# Designing a Minibinder Against an XRE-Family Regulator, One Mutation at a Time

How do you hold on to a protein surface that is both greasy and strongly charged? The target here is a transcriptional regulator with an XRE-family HTH domain, from Sphingobacteriaceae. Helix-turn-helix domains like this one typically bind DNA. The site mixes lysines and arginines with a few hydrophobic side chains, a histidine and a lone glutamate. A binder needs acids to answer the positive charge, apolar groups to cover the greasy spots, and some care around that glutamate.

Target sequence: MYANNPTIKFQICLPFVAMADKKDIFLVSFGKHLKEIREGKKVRSGKSISLRKLEQLSNVDFSQIHKIEIGQSAPSLTTLNSLATGLDITLAELVTFNVER

The starting binder is an 88-residue, three-helix minibinder.

Starting sequence: MSKKEKKEKEAEEIFEEYFQLFVESIESGEDPNEAMIDALSDLIDDLLDLADSEEDAKKYRKKIFDFAVEMVIEMVRYKEEKEKEAAQ

Co-folded model of the target and the binder:
């Protein structure tokens, strides 16, 4: 929803409600998908690996992986490829997910 | 740096990083119970990889307990802040 009059929103809107309205459902859906893969819930091996372990395998910074998983950061194409390599899956498998509301 | 000193430094980094992750997760709106479980699960996996002996495991037991207490304290602080904001 496009932001309305800032004065009205500032006076009546709780900070968390405003932050939730800014969350990109596409990014949140991808982040959940990535976390489920990392935790072994969507891949055939079922092996869970920690955020630090994925950092070691992918060379993507621990903090960035976390922000992606919680929907706070959009990964670049090169970041996606690095994550897929670290997870030992194809890039196609990594980006095949459902956008849920 | 000796092997012992390097391992102690890495353990400290693991605890610090997962506590920061936990705080960021609850601030983003994740359920605090799930955020705690996620952080503890990754923390334990990394500490098991780091542990070379039963002595390491015994030392980590106390540190893990202290870490969990700190997480609960943070959850209470967060809940109290939200209740104060809602009451106003």
């Amino acid at each position: 929803m496009y932001a309305n009059n800032p004065t009205i929103k500032f006076q009546i809107c709780l900070p968390f409600v405003a932050m939730a309205d800014k969350k990109d459902i596409f990014l949140v859906s991808f982040g959940k998908h990535l976390k489920e893969i990392r935790e072994g819930k969507k891949v055939r091996s079922g092996k869970s690996i920690s955020l630090r372990k994925l950092e070691q395998l992918s060379n993507v910074d621990f903090s960035q992986i976390h922000k992606i998983e919680i929907g706070q950061s959009a990964p670049s194409l090169t970041t996606l490829n690095s994550l897929a390599t670290g997870l030992d899956i194809t890039l196609a498998e990594l980006v095949t997910f459902n956008v849920e509301r | 740096m000796s092997k012992k000193e390097k391992k102690e430094k890495e353990a400290e980094e693991i605890f610090e990083e997962y506590f920061q992750l936990f705080v960021e997760s609850i601030e983003s709106g994740e359920d605090p119970n799930e955020a705690m479980i996620d952080a503890l699960s990754d923390l334990i996996d990394d500490l098991l990889d780091l542990a070379d002996s039963e002595e390491d495991a015994k030392k980590y037991r106390k540190k893990i307990f202290d870490f969990a207490v700190e997480m609960v304290i943070e959850m209470v602080r967060y809940k109290e802040e939200k209740e104060k904001e809602a009451a106003q």

Helix 1 lies along the target's Arg52, Phe62 and His66, while helix 2 faces Lys35, Arg38 and Ser50. Every structure and every binding outcome below is computed; none has been measured. Each design is compared with the baseline, the best design so far.

## 1. Glu24Met and Ser25Leu

The Glu24Met and Ser25Leu change is predicted to hurt binding badly. Both residues sit on helix 1 beside the target's His66: Glu24 rests against it and Ser25 hydrogen-bonds to it. With both mutations in place, the model no longer finds a binding arrangement it can trust, so the new contacts can't be read. Two polar side chains became greasy ones next to a polar histidine, which may be the problem, but the pair can't be separated. The baseline stays as it was.

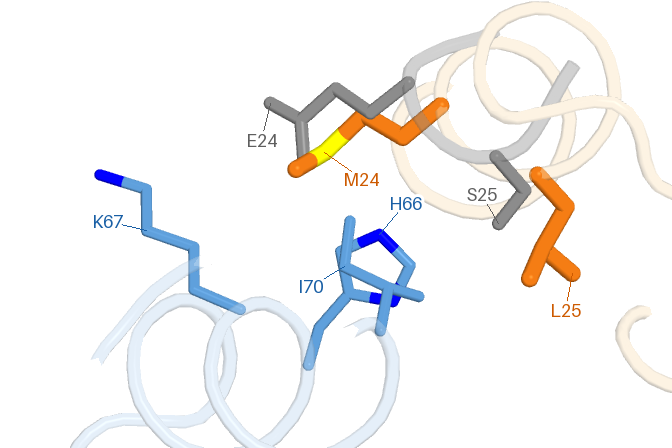
Glu24Met and Ser25Leu near the target's His66, Lys67 and Ile70, with old side chains in gray, new ones in orange and target residues in blue. Only one of the repeated predictions is pictured each time, with dashes for its possible hydrogen bonds; the discussion ignores those that don't recur across predictions.

## 2. Asp42Asn and Tyr78Phe

With Asp42Asn and Tyr78Phe, this binder is predicted to bind the target about as well as the baseline. Asp42, on helix 2, forms a salt bridge with the target's Arg38, touches Ser50 and hydrogen-bonds to the backbone of Leu51. Asn42 swaps the salt bridge for a hydrogen bond and keeps the rest. Tyr78, on helix 3, has no steady target contact before or after. The retained hydrogen bonding may explain the even result. The baseline is unchanged.

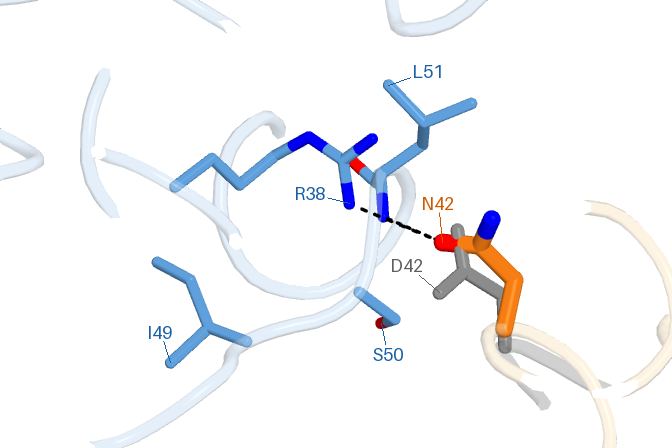
Asp42Asn beside the target's Arg38, Ile49, Ser50 and Leu51.

## 3. Glu10Lys

The Glu10Lys variant's affinity for the target is estimated to be lower than that of the baseline. Glu10, near the start of helix 1, forms a salt bridge with the target's Arg52. Lys10 puts a second positive charge close to that arginine, and the binder's Asp46 loses its own salt bridge there. Glu24 gains one with the target's Lys67, evidently not enough to compensate. Repulsion between like charges is the likely cause. Glu10 stays in the baseline.

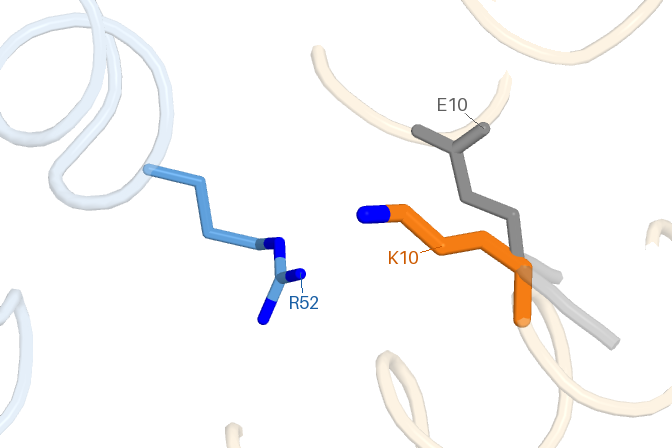
Glu10Lys facing the target's Arg52.

## 4. Leu21Pro and Asp49Glu

The Leu21Pro and Asp49Glu mutations are predicted to compromise affinity for the target severely. Leu21, in the middle of helix 1, covers the target's Phe62 and His66; Asp49, on helix 2, has no steady target contact. The modelled complex loses its confident arrangement. Proline tends to disrupt helices, so it is the natural suspect, though the two mutations were not tested apart. Neither is carried forward.

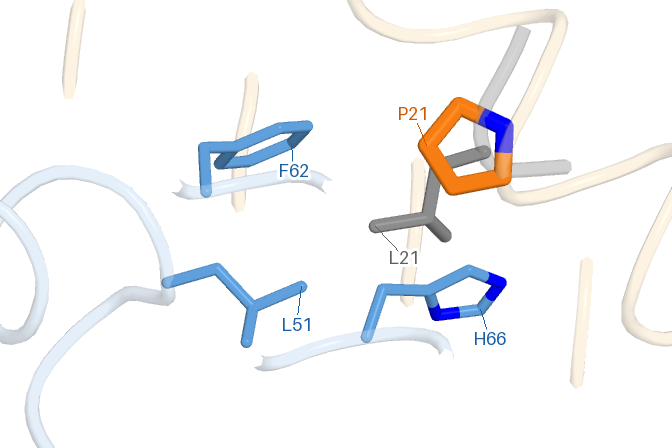
Leu21Pro near the target's Leu51, Phe62 and His66, with the variant laid onto the earlier design's pose.

## 5. Tyr78Leu

The Tyr78Leu variant looks, by prediction, like neither a better nor a worse binder than the baseline. This helix 3 position makes no steady contact with the target as tyrosine, and none as leucine, although the pose shifts a little. A side chain that doesn't engage the target probably has little to lose there. The baseline keeps Tyr78.

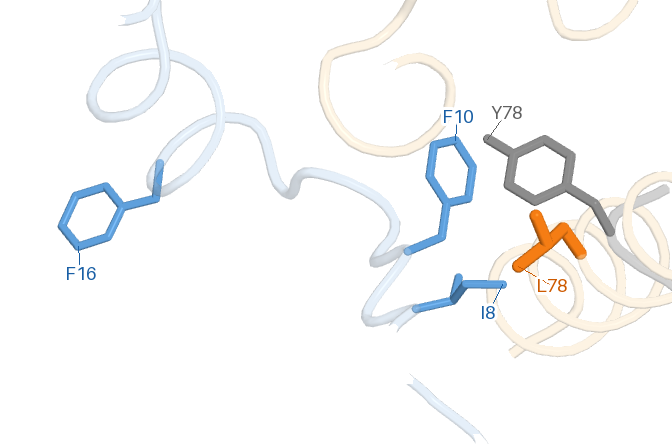
Tyr78Leu, with the target's Ile8, Phe10 and Phe16 drawn.

## 6. Asp46Phe and Tyr78Met

Following Asp46Phe and Tyr78Met, this binder is predicted to bind the target far less tightly. Asp46, on helix 2, hydrogen-bonds to the target's Ser50 and both touches and salt-bridges Arg52. After the change, no reliable pose remains. Phenylalanine can offer neither the charge nor the hydrogen bond, a plausible reason for the loss. Other changes at position 78 have been harmless, which points toward Phe46, but Met78 was never tested alone. The baseline stands.

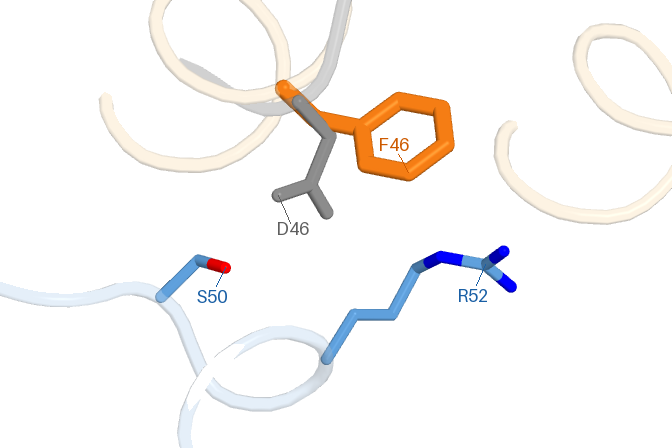
Asp46Phe near the target's Ser50 and Arg52, with the variant laid onto the earlier design's pose.

## 7. Glu30Asn

The Glu30Asn change is predicted to hurt binding. Glu30 sits in the loop after helix 1 and forms a salt bridge with the target's Lys35. Asn30 has no charge to offer that lysine and makes only a faint contact with Ile70. The pose also shifts, and the binder's Ser25 loses its hydrogen bond to His66. Losing the charge pairing probably accounts for at least part of the drop. Glu30 is retained.

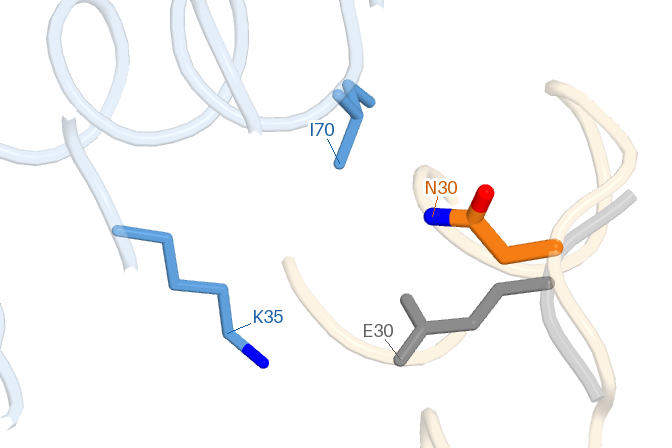
Glu30Asn near the target's Lys35 and Ile70.

## 8. Tyr18Asn

With Tyr18Asn, this binder is predicted to bind the target much more loosely. Tyr18, on helix 1, lies against the target's Arg52, and its side chain hydrogen-bonds to that residue's backbone. With asparagine, the model can't place the binder with confidence. Asparagine is polar but much smaller and has no aromatic ring, so it likely can't cover the same surface. Tyr18 remains in the baseline.

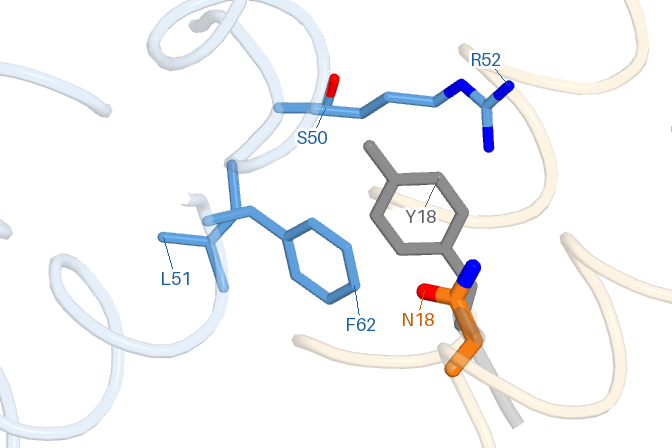
Tyr18Asn among the target's Ser50, Leu51, Arg52 and Phe62.

## 9. Leu21Val

The Leu21Val variant's affinity for the target is estimated to be higher than that of the baseline. Leu21 covers the target's Phe62 and His66. Val21 keeps both, adds Leu51, and its backbone hydrogen-bonds to His66. Around it, Tyr18 also reaches Leu51, while Glu24 gains a hydrogen bond to His66 and a salt bridge with Lys67; Ser25 gives up its bond to His66. The smaller side chain seems to allow a closer fit. Val21 joins the baseline.

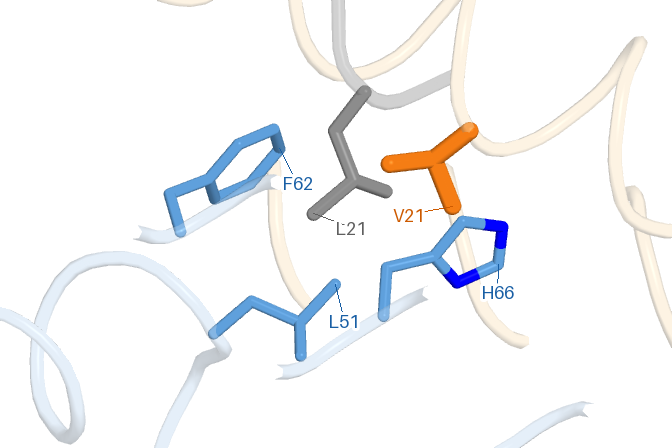
Leu21Val against the target's Leu51, Phe62 and His66.

## 10. Glu27Ala

The Glu27Ala mutation is predicted to spare affinity for the target. Glu27, on helix 1, has no steady target contact, and neither does Ala27. The pose shifts and the binder's Asp46 loses its salt bridge with Arg52, yet the outcome holds level. Arg52 has other acidic partners on the binder, which may cushion that loss. The baseline keeps Glu27.

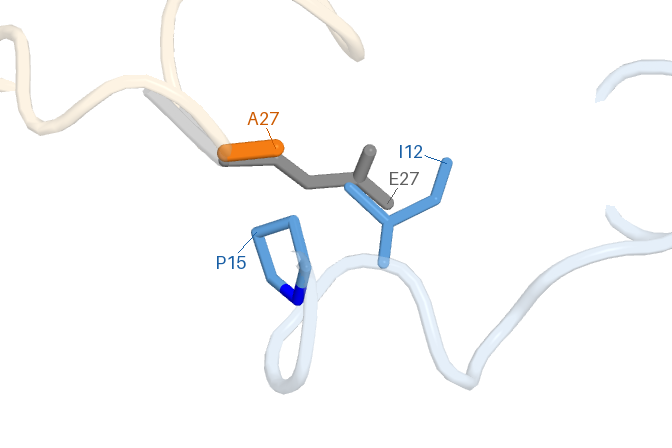
Glu27Ala, with the target's Ile12 and Pro15 drawn and the old binder laid onto the new pose.

## 11. Glu10Asp and Val21Leu

The Glu10Asp and Val21Leu variant looks, by prediction, like a much worse binder than the baseline. Asp10 keeps the negative charge but loses contact with the target's Arg52; its shorter side chain may not reach. Leu21, the starting residue restored, still covers Phe62 and His66 but not Leu51. Tyr18 also loses Leu51, and Glu24 loses its links to His66 and Lys67. The two mutations share the blame. Glu10 and Val21 both stay.

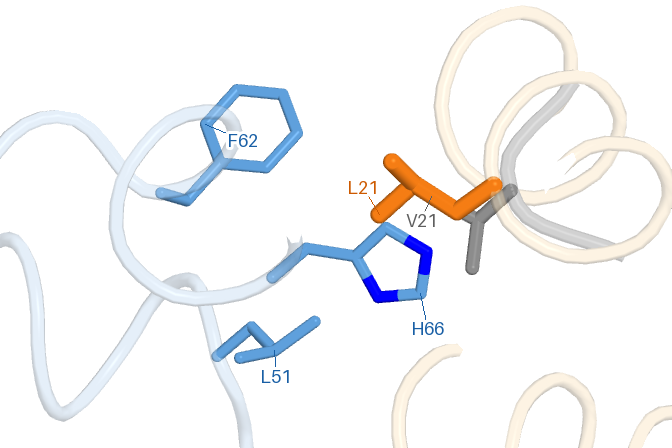
Val21Leu near the target's Leu51, Phe62 and His66, with the old binder laid onto the new pose.

## 12. Phe19Met and Glu74Asp

Following Phe19Met and Glu74Asp, this binder is predicted to bind the target about as tightly as the baseline. Phe19, on helix 1, has no steady target contact, and Met19 has none either. On helix 3, Asp74 comes to rest against the target's Phe10, as does the binder's Tyr78, while Asp46 loses its salt bridge with Arg52. These gains and losses may simply offset each other. Neither mutation is kept.

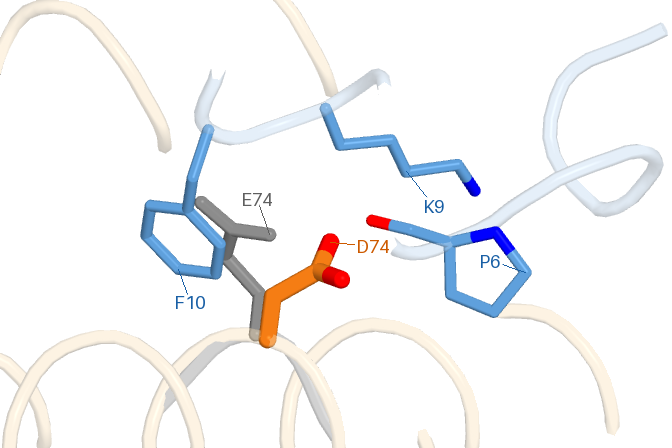
Glu74Asp near the target's Pro6, Lys9 and Phe10, with the old binder laid onto the new pose.

## 13. Glu16Gln, Glu17Gln and Glu83Ala

The Glu16Gln, Glu17Gln and Glu83Ala change is predicted to help binding. Only position 17, on helix 1, meets the target: Glu17 salt-bridges Arg52 and touches Phe62, while Gln17 hydrogen-bonds to Arg52 and still touches Phe62. Position 16, also on helix 1, and position 83, on helix 3, have no steady contact. Val21 even loses its backbone hydrogen bond to His66. The contacts don't explain the gain, and no single mutation can claim it. All three enter the baseline.

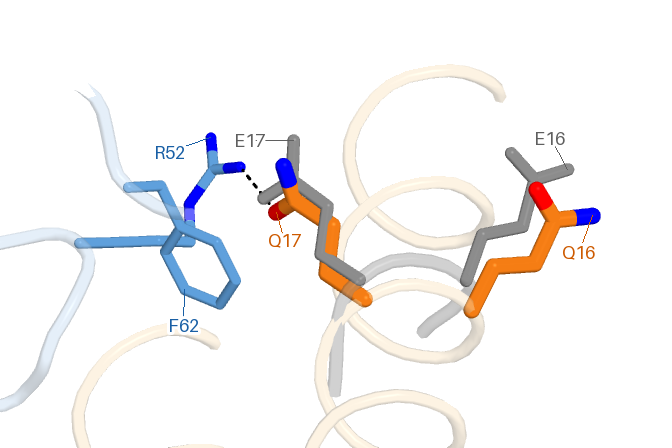
Glu17Gln and Glu16Gln, with the target's Arg52 and Phe62.

## 14. Glu13Arg, Leu43Ala and Glu85Ala

With Glu13Arg, Leu43Ala and Glu85Ala, this binder is predicted to bind the target far more loosely. These positions, on helices 1, 2 and 3 respectively, have no steady target contact before or after, though the pose shifts. The contacts therefore don't explain the large drop, and the three mutations can't be told apart. The baseline is unchanged.

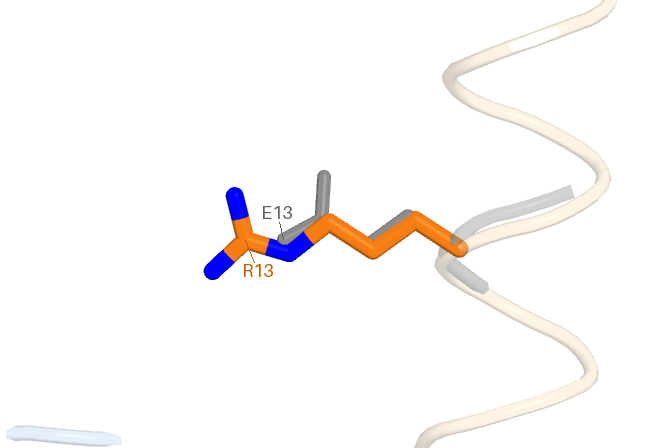
Glu13Arg, with no target residue close enough to be drawn and the old binder laid onto the new pose.

## 15. Val21Thr

The Val21Thr variant's affinity for the target is estimated to be lower than that of the baseline. Thr21 still touches the target's Phe62 and His66, and its backbone hydrogen-bonds to His66, but contact with Leu51 is gone. Threonine is close to valine in size but more polar, so it probably suits this greasy patch less well. Val21 stays.

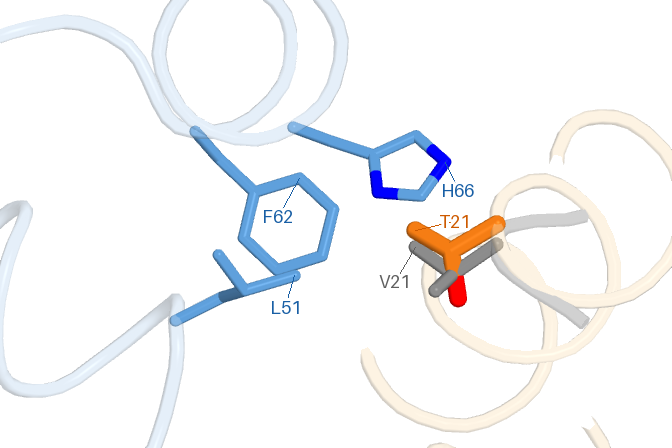
Val21Thr against the target's Leu51, Phe62 and His66.

## 16. Asp42Asn

The Asp42Asn mutation is predicted to compromise affinity for the target. As before, the salt bridge with Arg38 becomes a hydrogen bond, while contact with Ser50 and the bond to Leu51's backbone remain. This time the binder's Asp38 also loses its packing against Lys35. Weaker charge pairing may matter here, but the same swap, alongside Tyr78Phe, was neutral in the starting design, so its cost seems to depend on context. Asp42 is kept.

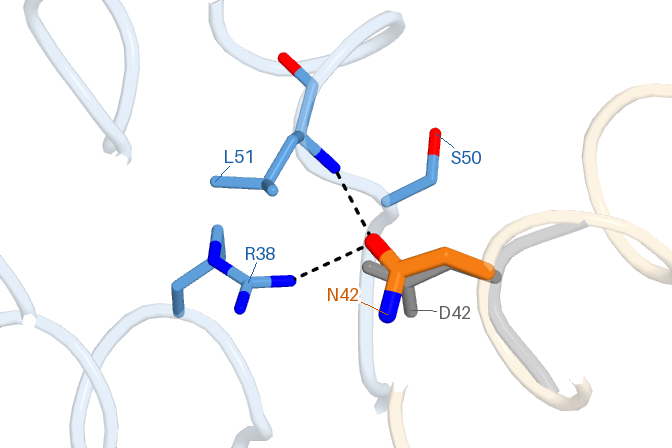
Asp42Asn near the target's Arg38, Ser50 and Leu51, with the old binder laid onto the new pose.

## 17. Asp38Ser and Glu81Ala

The Asp38Ser and Glu81Ala variant looks, by prediction, like a better binder than the baseline. Asp38, on helix 2, touches and salt-bridges the target's Lys35 but also sits close to Glu39, a like charge. Ser38 gives up the lysine and hydrogen-bonds to Glu39 instead. Easing that repulsion may help, although Asp42 now lies near Glu39. Position 81, on helix 3, has no steady contact either way, but its share can't be ruled out. Both mutations join the baseline.

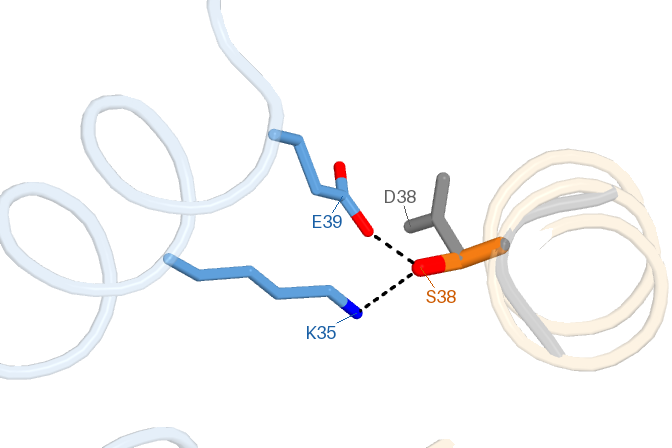
Asp38Ser between the target's Lys35 and Glu39, with the old binder laid onto the new pose.

## 18. Glu12Ile, Glu70Asp and Glu74Pro

Following Glu12Ile, Glu70Asp and Glu74Pro, this binder is predicted to bind the target about as tightly as the baseline. Position 12, on helix 1, and position 74, on helix 3, have no steady target contact before or after. Glu70, on helix 3, only grazes the target's Ala3, and Asp70 only grazes Tyr2. With so little contact at stake, a level result is unsurprising. None of the three is adopted.

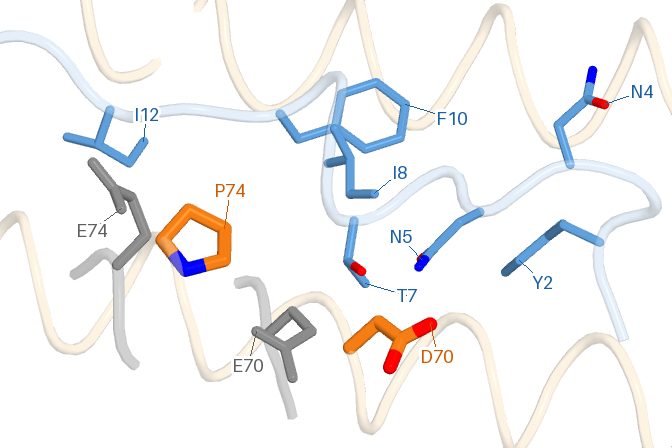
Glu70Asp and Glu74Pro near the target's Tyr2, Asn4, Asn5, Thr7, Ile8, Phe10 and Ile12.

## The best design

The best design carries Glu16Gln, Glu17Gln, Leu21Val, Asp38Ser, Glu81Ala and Glu83Ala, and is predicted to bind far better than the start.

Final sequence: MSKKEKKEKEAEEIFQQYFQVFVESIESGEDPNEAMISALSDLIDDLLDLADSEEDAKKYRKKIFDFAVEMVIEMVRYKEAKAKEAAQ

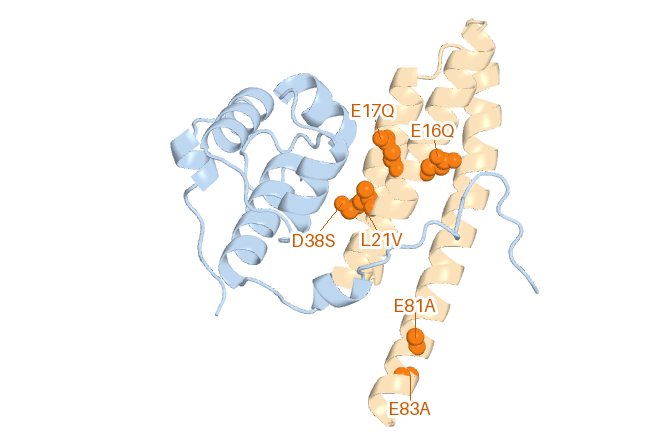
The whole final complex, with the target in pale blue, the binder in pale orange and the side chains that differ from the start as orange spheres.

## What this target wants from a binder

The predictions favor a helix 1 that combines acids with well-fitted apolar groups. Position 10 wants glutamate for Arg52: lysine did worse, and aspartate lost the contact, though in company with Val21Leu. Position 18 wants tyrosine's aromatic bulk and hydrogen bond. Position 21 wants valine, the only residue tried there that reaches Leu51 as well as Phe62 and His66. Positions 24 and 25 look best left polar near His66, though they were changed only together. Glutamine works at 17, in a set of mutations whose credit can't be divided.

In the loop, glutamate at 30 is favored for Lys35. On helix 2, aspartate at 46 suits Ser50 and Arg52, and phenylalanine there is a poor bet. Aspartate at 42 is the safer choice for Arg38, though asparagine was once tolerated. Serine at 38 seems to suit Glu39 better than another acid, with the caveat that Glu81Ala came along.

The predictions also advise against positive charge facing Arg52, proline in the middle of helix 1, and greasy replacements for polar contacts. Finally, a residue that doesn't touch the target isn't always free to change: position 78 accepted leucine and position 27 accepted alanine, but the combined changes at 13, 43 and 85 were costly.